# Reshaping a minibinder against an Acinetobacter DUF7684 protein

A tyrosine on a target loop, with several binder side chains gathered around it, was the landmark of this site. The target was a DUF7684 domain-containing protein from Acinetobacter, and its partner a 69-residue minibinder.

Target: MDRSKQIKISHYDLLANQAIHLELPQEPYIVVLAIHNNNVTNDWRNQCTDWIVKSEQCYWALAWGHECSIWDDALDYSYLEFCNYGLPEDDDYNFMTTWHEIQTLEDVIEFAESIPVDTLPQQTLYEIVVLNIY

Starting binder: NLNFPHLSAASRAVLRQLAERFAGDGELSRLIARIGDRPSFDSAAAKIAQLSDDQLIRVIRILGKDKRV

Structure prediction before any mutation:
Amino acid sequence: MDRSKQIKISHYDLLANQAIHLELPQEPYIVVLAIHNNNVTNDWRNQCTDWIVKSEQCYWALAWGHECSIWDDALDYSYLEFCNYGLPEDDDYNFMTTWHEIQTLEDVIEFAESIPVDTLPQQTLYEIVVLNIY
Amino acid sequence: NLNFPHLSAASRAVLRQLAERFAGDGELSRLIARIGDRPSFDSAAAKIAQLSDDQLIRVIRILGKDKRV
Repeated sequence: MDRSKQIKISHYDLLANQAIHLELPQEPYIVVLAIHNNNVTNDWRNQCTDWIVKSEQCYWALAWGHECSIWDDALDYSYLEFCNYGLPEDDDYNFMTTWHEIQTLEDVIEFAESIPVDTLPQQTLYEIVVLNIY
Repeated sequence: NLNFPHLSAASRAVLRQLAERFAGDGELSRLIARIGDRPSFDSAAAKIAQLSDDQLIRVIRILGKDKRV
């Protein structure tokens, strides 16, 4: 089996604190959360992180921008709630998060492109979804 | 050993209970110390206090990991 992978990068905009009308990929993806808004409510952030985790297809979320460490926290709590705080006996869904304080957004996207294929579910195409949150 | 003045007294009590419960495990003890540095711990502490040992180990490993790049 060919071990090379192909990467598709898609960019979307969301308006913080408003209804989310975007569909997430139905195949394995990586998300870059680019937070441009410094007034995101806790409830909407949790709605957003729950939405990503409940897709079961996001294998790495990279938080960048305003309060990115708080977004990393929210992603962790959404994942813990999803797995019911238990050990995943036969659950294969693994979810990694990082937060990027010093890097530029372009650096974070490059980081996402460099994620080794052996740390992701086996497939030939991976999508990087850049969610710009205004 | 665990002195996080920015956290509520209830949250500090939860962290001290975790530290005492897992004191025999050096890796878990190190991770517990890092949980207190998380910006949102006060909001989660009450729920974490209600978890079983197996759930606590999972929480400690996830929340104590250093994920800053």

That tyrosine, Y85, lay just beyond a target helix bearing both acidic residues (D72, D73, D76) and hydrophobic ones (I70, Y77, L80). The binder covered this surface with helices 3 and 4 and a loop, while its tail paired with the target strand at W99.

All structures and binding outcomes here are computational estimates, and none was measured. Each mutant was made from, and compared with, the baseline, meaning the best design up to then.

## N1Q

N1Q left predicted binding about the same and was not kept. Neither amide made a lasting contact with the target from the binder's N-terminus.

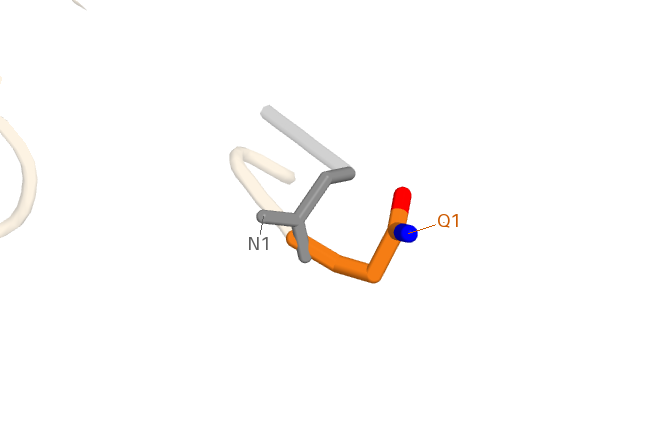
N1Q, with no target residue near enough to draw; close-ups show the old side chain in gray, the new in orange and target residues in blue. The close-ups each come from a single predicted structure, whose polar contacts are dashed; the text follows the consensus of the predictions, so the two can differ.

## S40L

S40L was predicted to strengthen binding and became the baseline. This loop serine had hydrogen-bonded to target D73 through both side chain and backbone. Leucine kept the backbone bond and additionally reached target I70, A74 and Y77. Covering that nonpolar patch was probably worth more than the hydroxyl's bond.

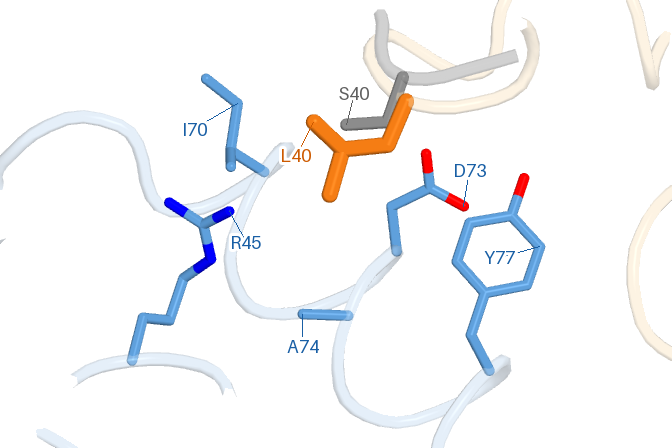
S40L among target R45, I70, D73, A74 and Y77.

## L51N

With L51N, the modelled interaction got much weaker. The loop leucine had rested against target Y85, whereas asparagine hydrogen-bonded to its backbone. Binder R38 and P39 also lost packing against the target helix. The new bond, even with a salt bridge gained between binder K47 and target E81, apparently could not replace hydrophobic cover for the tyrosine.

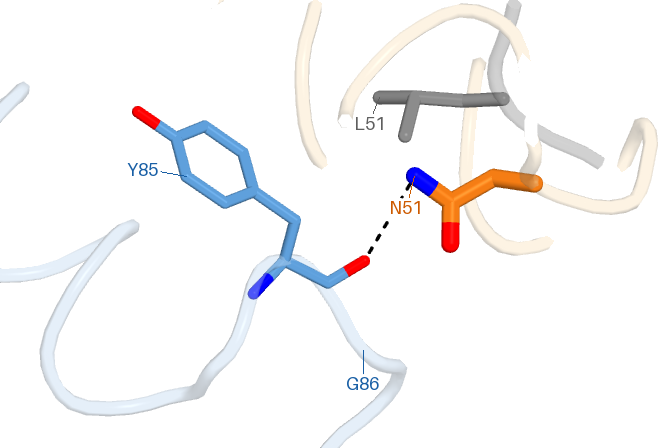
L51N beside target Y85 and G86.

## P39Q

P39Q came out behind in the prediction. Proline had fitted against target I70 and D73; glutamine only grazed target N42, and binder L40 lost its backbone bond to D73. The rigid ring may have held this loop in a shape suited to the helix.

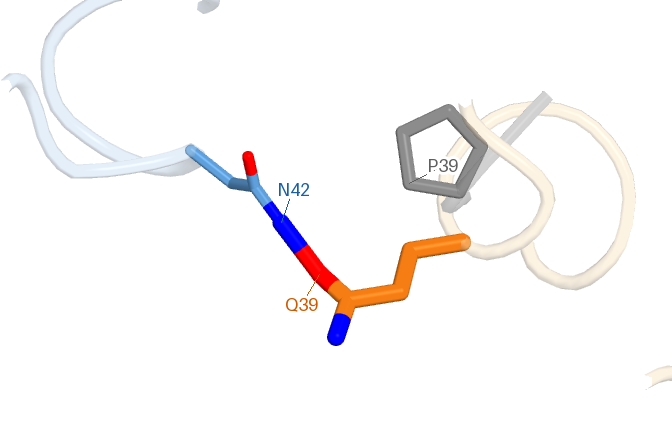
P39Q near target N42, with the old binder laid onto the new pose.

## R38A

R38A made little difference to predicted binding, so the baseline stood. Alanine gave up this loop arginine's salt bridges to target D72, D73 and D76, and its neighbours lost some contacts too. Such bridges may yield little net benefit when water competes for the charges.

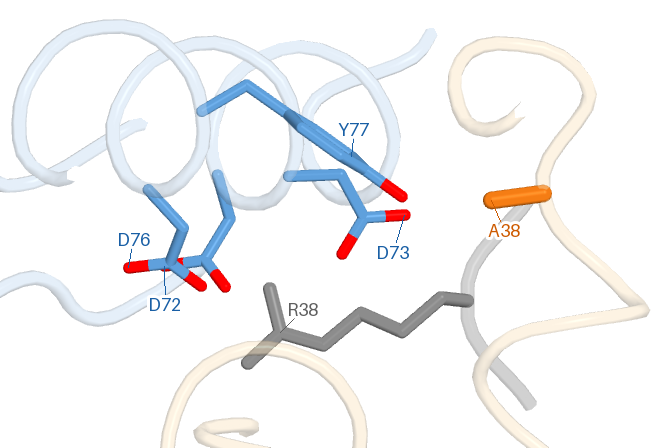
R38A facing target D72, D73, D76 and Y77.

## L40E and A44P

Together, L40E and A44P were expected to reduce affinity. Glutamate retained leucine's contacts with target I70 and D73 but lost A74 and Y77, while proline touched Y77 as alanine had. A negative charge beside D73 or a proline straining binder helix 3 could each have been responsible.

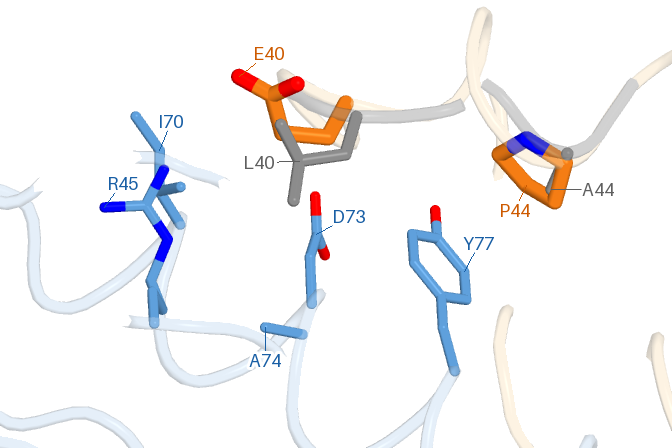
L40E and A44P with target R45, I70, D73, A74 and Y77.

## V59A

Trimming helix 4 with V59A was predicted to weaken binding. Valine had spanned target L80 and Y85, but alanine reached only L80, and binder L63 lost contact with target D76. The smaller side chain probably left this hydrophobic junction underfilled.

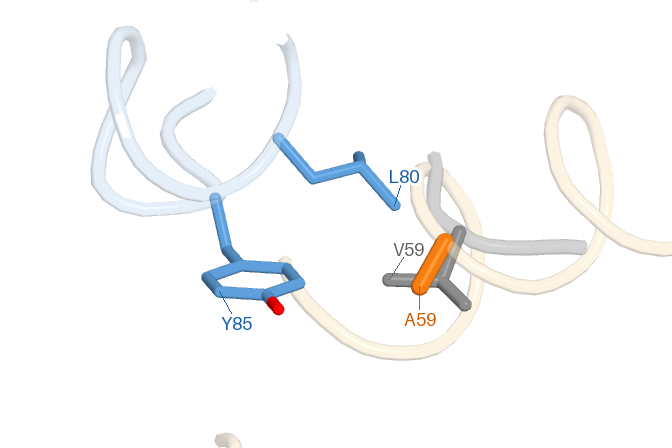
V59A next to target L80 and Y85.

## D54E and K65W

The mutant combining D54E and K65W came out level in the prediction and was set aside. In helix 4, position 54 lost a faint contact with target L87. In the tail, tryptophan merely brushed target M96, where lysine had lain more closely. Binder K67 also lost its salt bridge to target D72, without evident net cost.

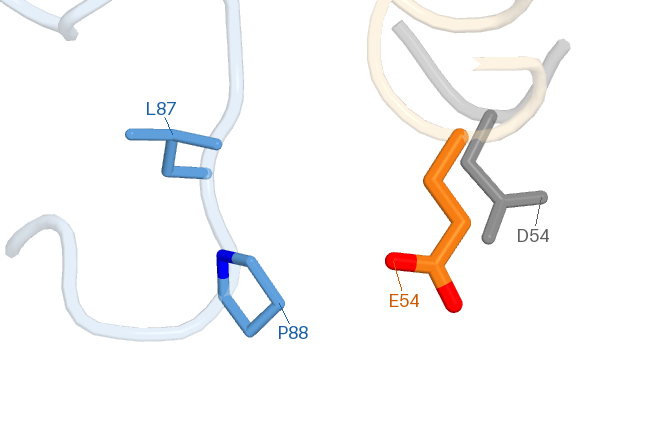
D54E near target L87 and P88.

## A44N

A44N was expected to enhance affinity and joined S40L in the baseline. Both alanine and asparagine leaned on target Y77 from helix 3, and no new hydrogen bond appeared, so the contacts did not explain the gain.

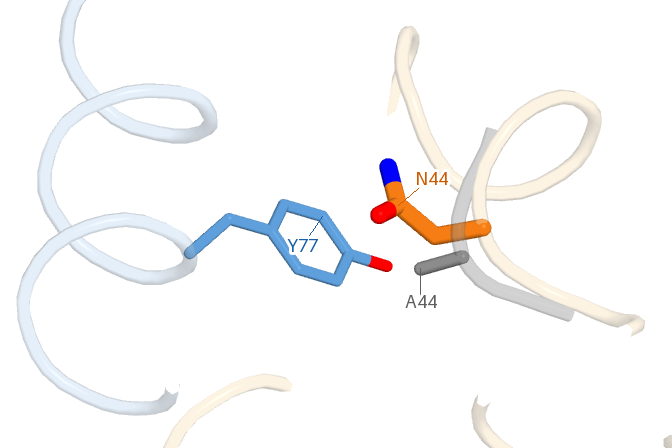
A44N against target Y77.

## L7A and Q55R

The modelled interaction got weaker with L7A and Q55R. Glutamine in helix 4 had hydrogen-bonded to the backbone of target N84; arginine lost that bond, though it lay against target Y85 and L87. Loop position 7 had no stable target contact, but shortening it might have disturbed the binder's fold, so neither replacement could be blamed alone.

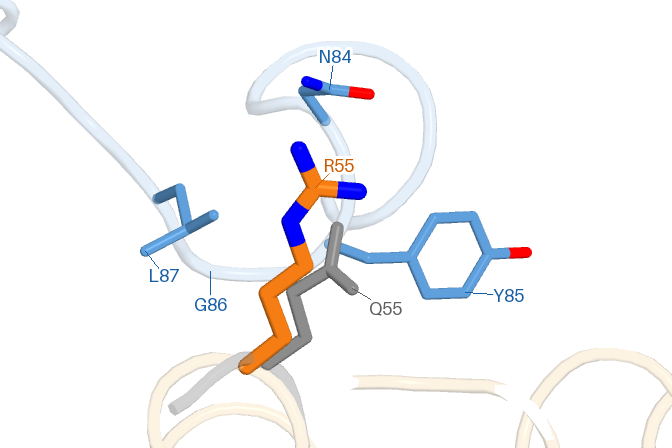
Q55R beside target N84, Y85, G86 and L87.

## R16E and L56R

R16E with L56R came out ahead in the prediction, and both were carried forward. Neither position, in helices 1 and 4 respectively, engaged the target before or after. Elsewhere, binder R38 traded its bridges to target D72 and D76 for a bond to the backbone of target S69, and binder L63 shifted from target L80 toward D73. The benefit was presumably indirect and could not be assigned to either replacement.

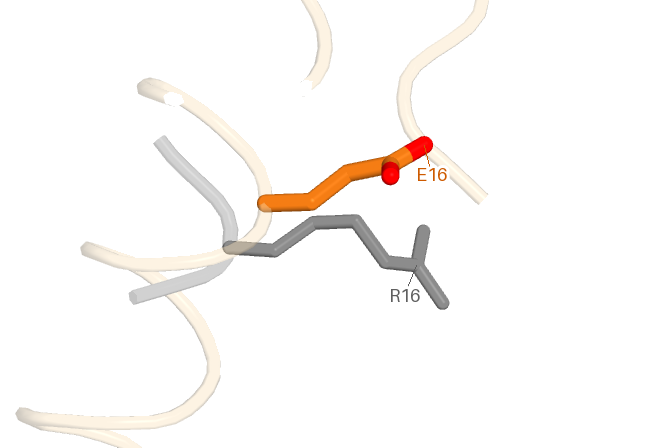
R16E, with no target residue close enough to show.

## L40E

On its own, L40E was predicted to weaken binding sharply. Glutamate kept the backbone bond to target D73 and still touched Y77, but lost I70 and A74. With leucine now ahead of both serine and glutamate, this spot appeared to favor nonpolar bulk, and a carboxylate beside D73 probably added repulsion.

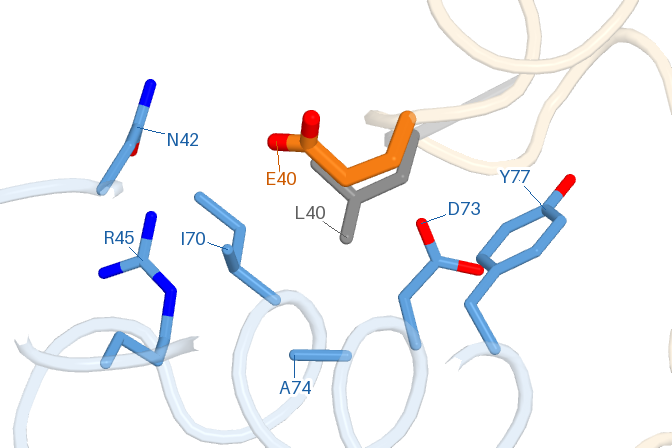
L40E among target N42, R45, I70, D73, A74 and Y77.

## F41I

The helix 3 replacement F41I was expected to hurt binding. Phenylalanine had only skimmed target Y77, and isoleucine was similarly marginal against D73 and Y77. These contacts explained little, although binder R38 and L63 reverted to their earlier partners, hinting that the ring supported the binder's local shape.

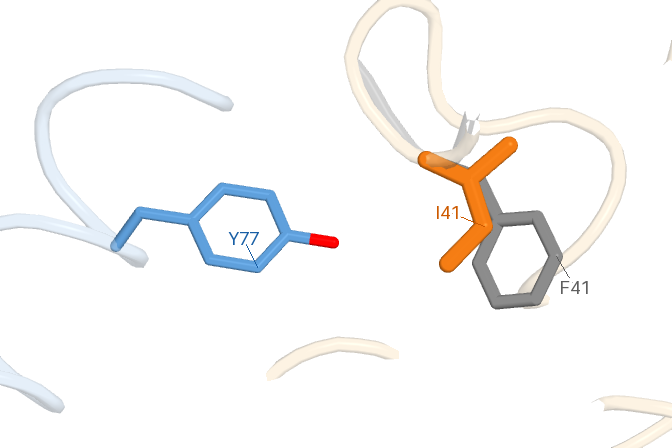
F41I near target Y77.

## R68K

Predicted affinity held steady with R68K, and arginine stayed. Lysine preserved both the tail's contact with target W99 and its salt bridge to target E101, suggesting that either long, positive side chain could serve.

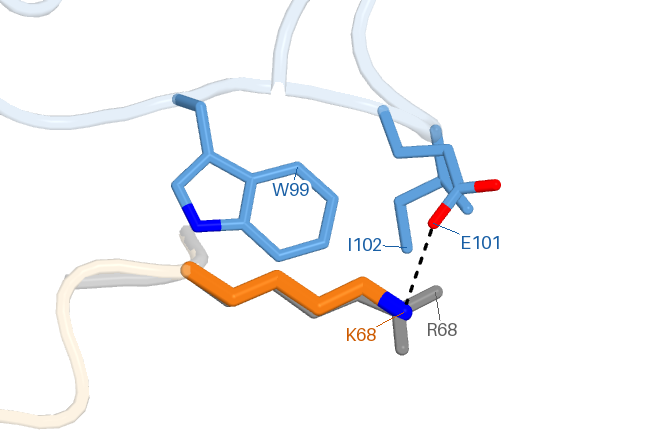
R68K with target W99, E101 and I102.

## P39W and R68L

P39W paired with R68L fell far behind in the prediction. Tryptophan still met target I70 but exchanged proline's packing against D73 for a backbone bond. Leucine touched target W99 and E101 but could not form arginine's salt bridge. Lost loop rigidity would fit the P39Q result, though the missing charge may also have mattered.

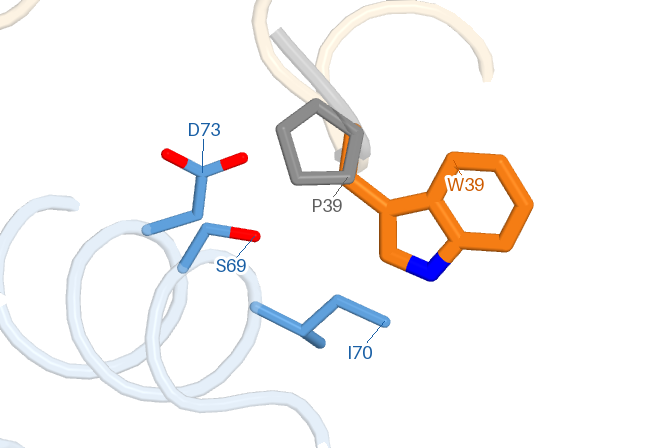
P39W beside target S69, I70 and D73.

## L63Y and V69Y

Introducing L63Y and V69Y was expected to reduce affinity greatly. Both tyrosines retained the old contacts, while Y63 in helix 4 added a hydrogen bond to target D73 and terminal Y69 added backbone bonds to target E101 and I102. The contacts therefore did not account for the loss; a bulky ring may have fitted poorly at either position.

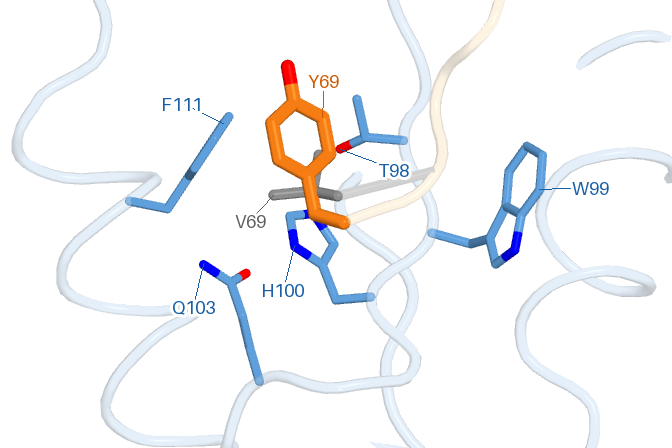
V69Y with target T98, W99, H100, Q103 and F111.

## K47P

K47P weakened the modelled interaction. In this baseline, lysine bridged to target E81 and lay along Y85, whereas proline made only glancing contact with the tyrosine. Besides removing charge and reach, it may have distorted binder helix 3.

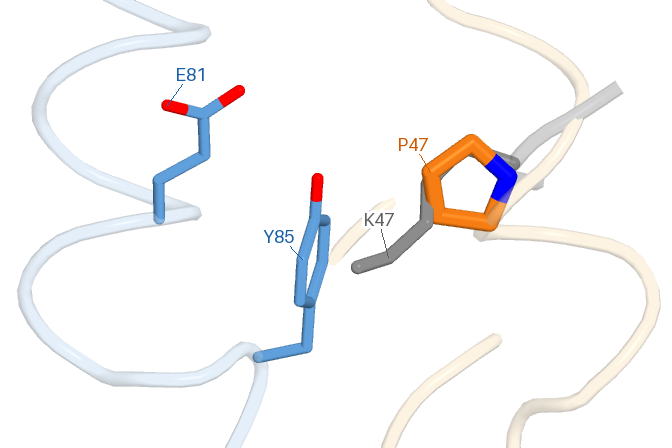
K47P facing target E81 and Y85.

## R21K

R21K was expected neither to help nor to hurt, and was not adopted. It conserved the charge at a helix 1 position where neither residue held on to the target.

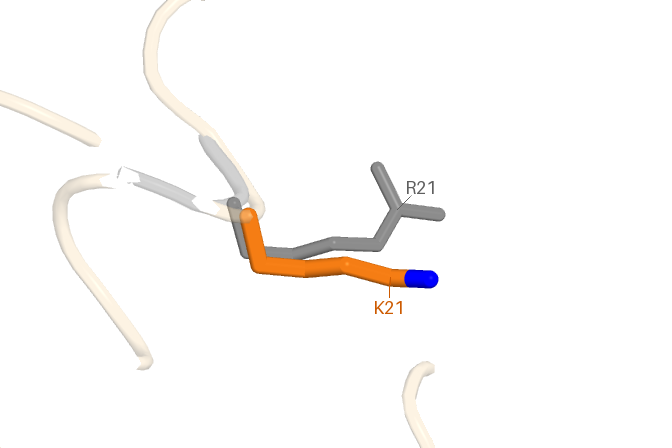
R21K, with no target residue within drawing distance.

## V69K

The prediction was essentially unmoved by V69K, leaving the baseline in place. Like valine, lysine lay against target T98, H100 and F111 and paired its backbone with W99; it also added a backbone bond to E101. Main-chain pairing may matter more here than the side chain. That cast some suspicion on L63Y in the double tyrosine mutant, without isolating it.

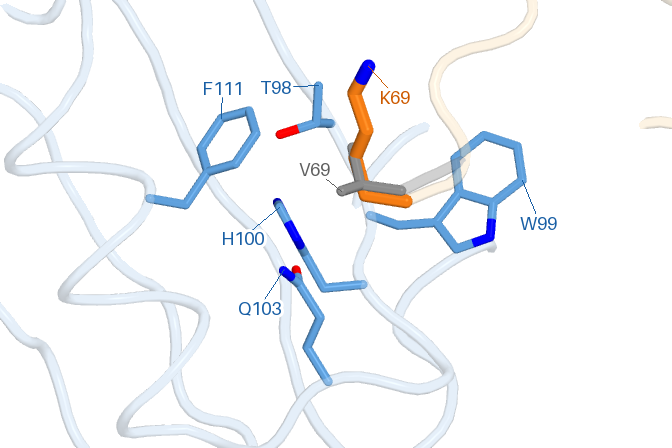
V69K with target T98, W99, H100, Q103 and F111.

## The design with R16E, S40L, A44N and L56R

The best design carried R16E, S40L, A44N and L56R. It came out far ahead of the starting binder in the prediction, with a confidently modelled interface.

Final binder: NLNFPHLSAASRAVLEQLAERFAGDGELSRLIARIGDRPLFDSNAAKIAQLSDDQRIRVIRILGKDKRV

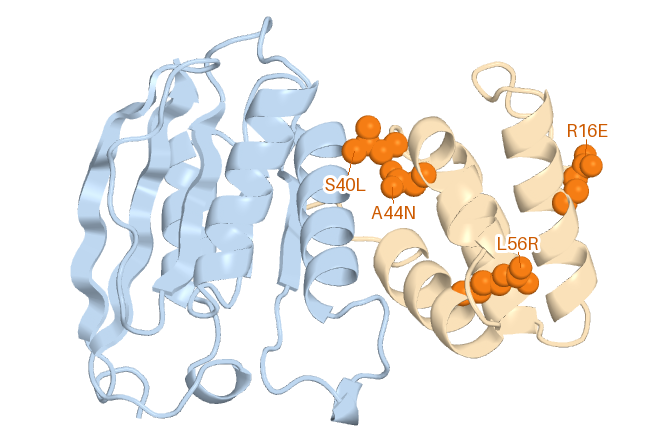
The whole final complex, with the target in pale blue, the binder in pale orange and side chains that differ from the start as orange spheres.

## What this target wants from a binder

Despite the target helix's acidity, the predictions favored hydrophobic cover at key points: leucine at binder position 40 over target I70, A74 and Y77, leucine at 51 against Y85, and valine at 59 between L80 and Y85. They also preferred proline at 39, asparagine over alanine at 44, and lysine over proline at 47, near target E81. Binder F41 and the E16/R56 pair seemed to contribute indirectly.

Binder Q55 and R58 hydrogen-bonded to the target loop's backbone, I62 and L63 lined the target helix, and K67 bridged to target D72 and D76, though none was varied alone. The tail kept its backbone pairing with target W99 and accepted arginine or lysine at 68 and valine or lysine at 69.

The predictions disfavored an acid at binder position 40, a polar amide at 51, a smaller side chain at 59 and removal of the loop proline. Mutants with proline in helix 3, or tyrosines at both 63 and 69, also fell behind. Extra polar bonds were a poor guide to computed affinity, which more often followed close nonpolar fit.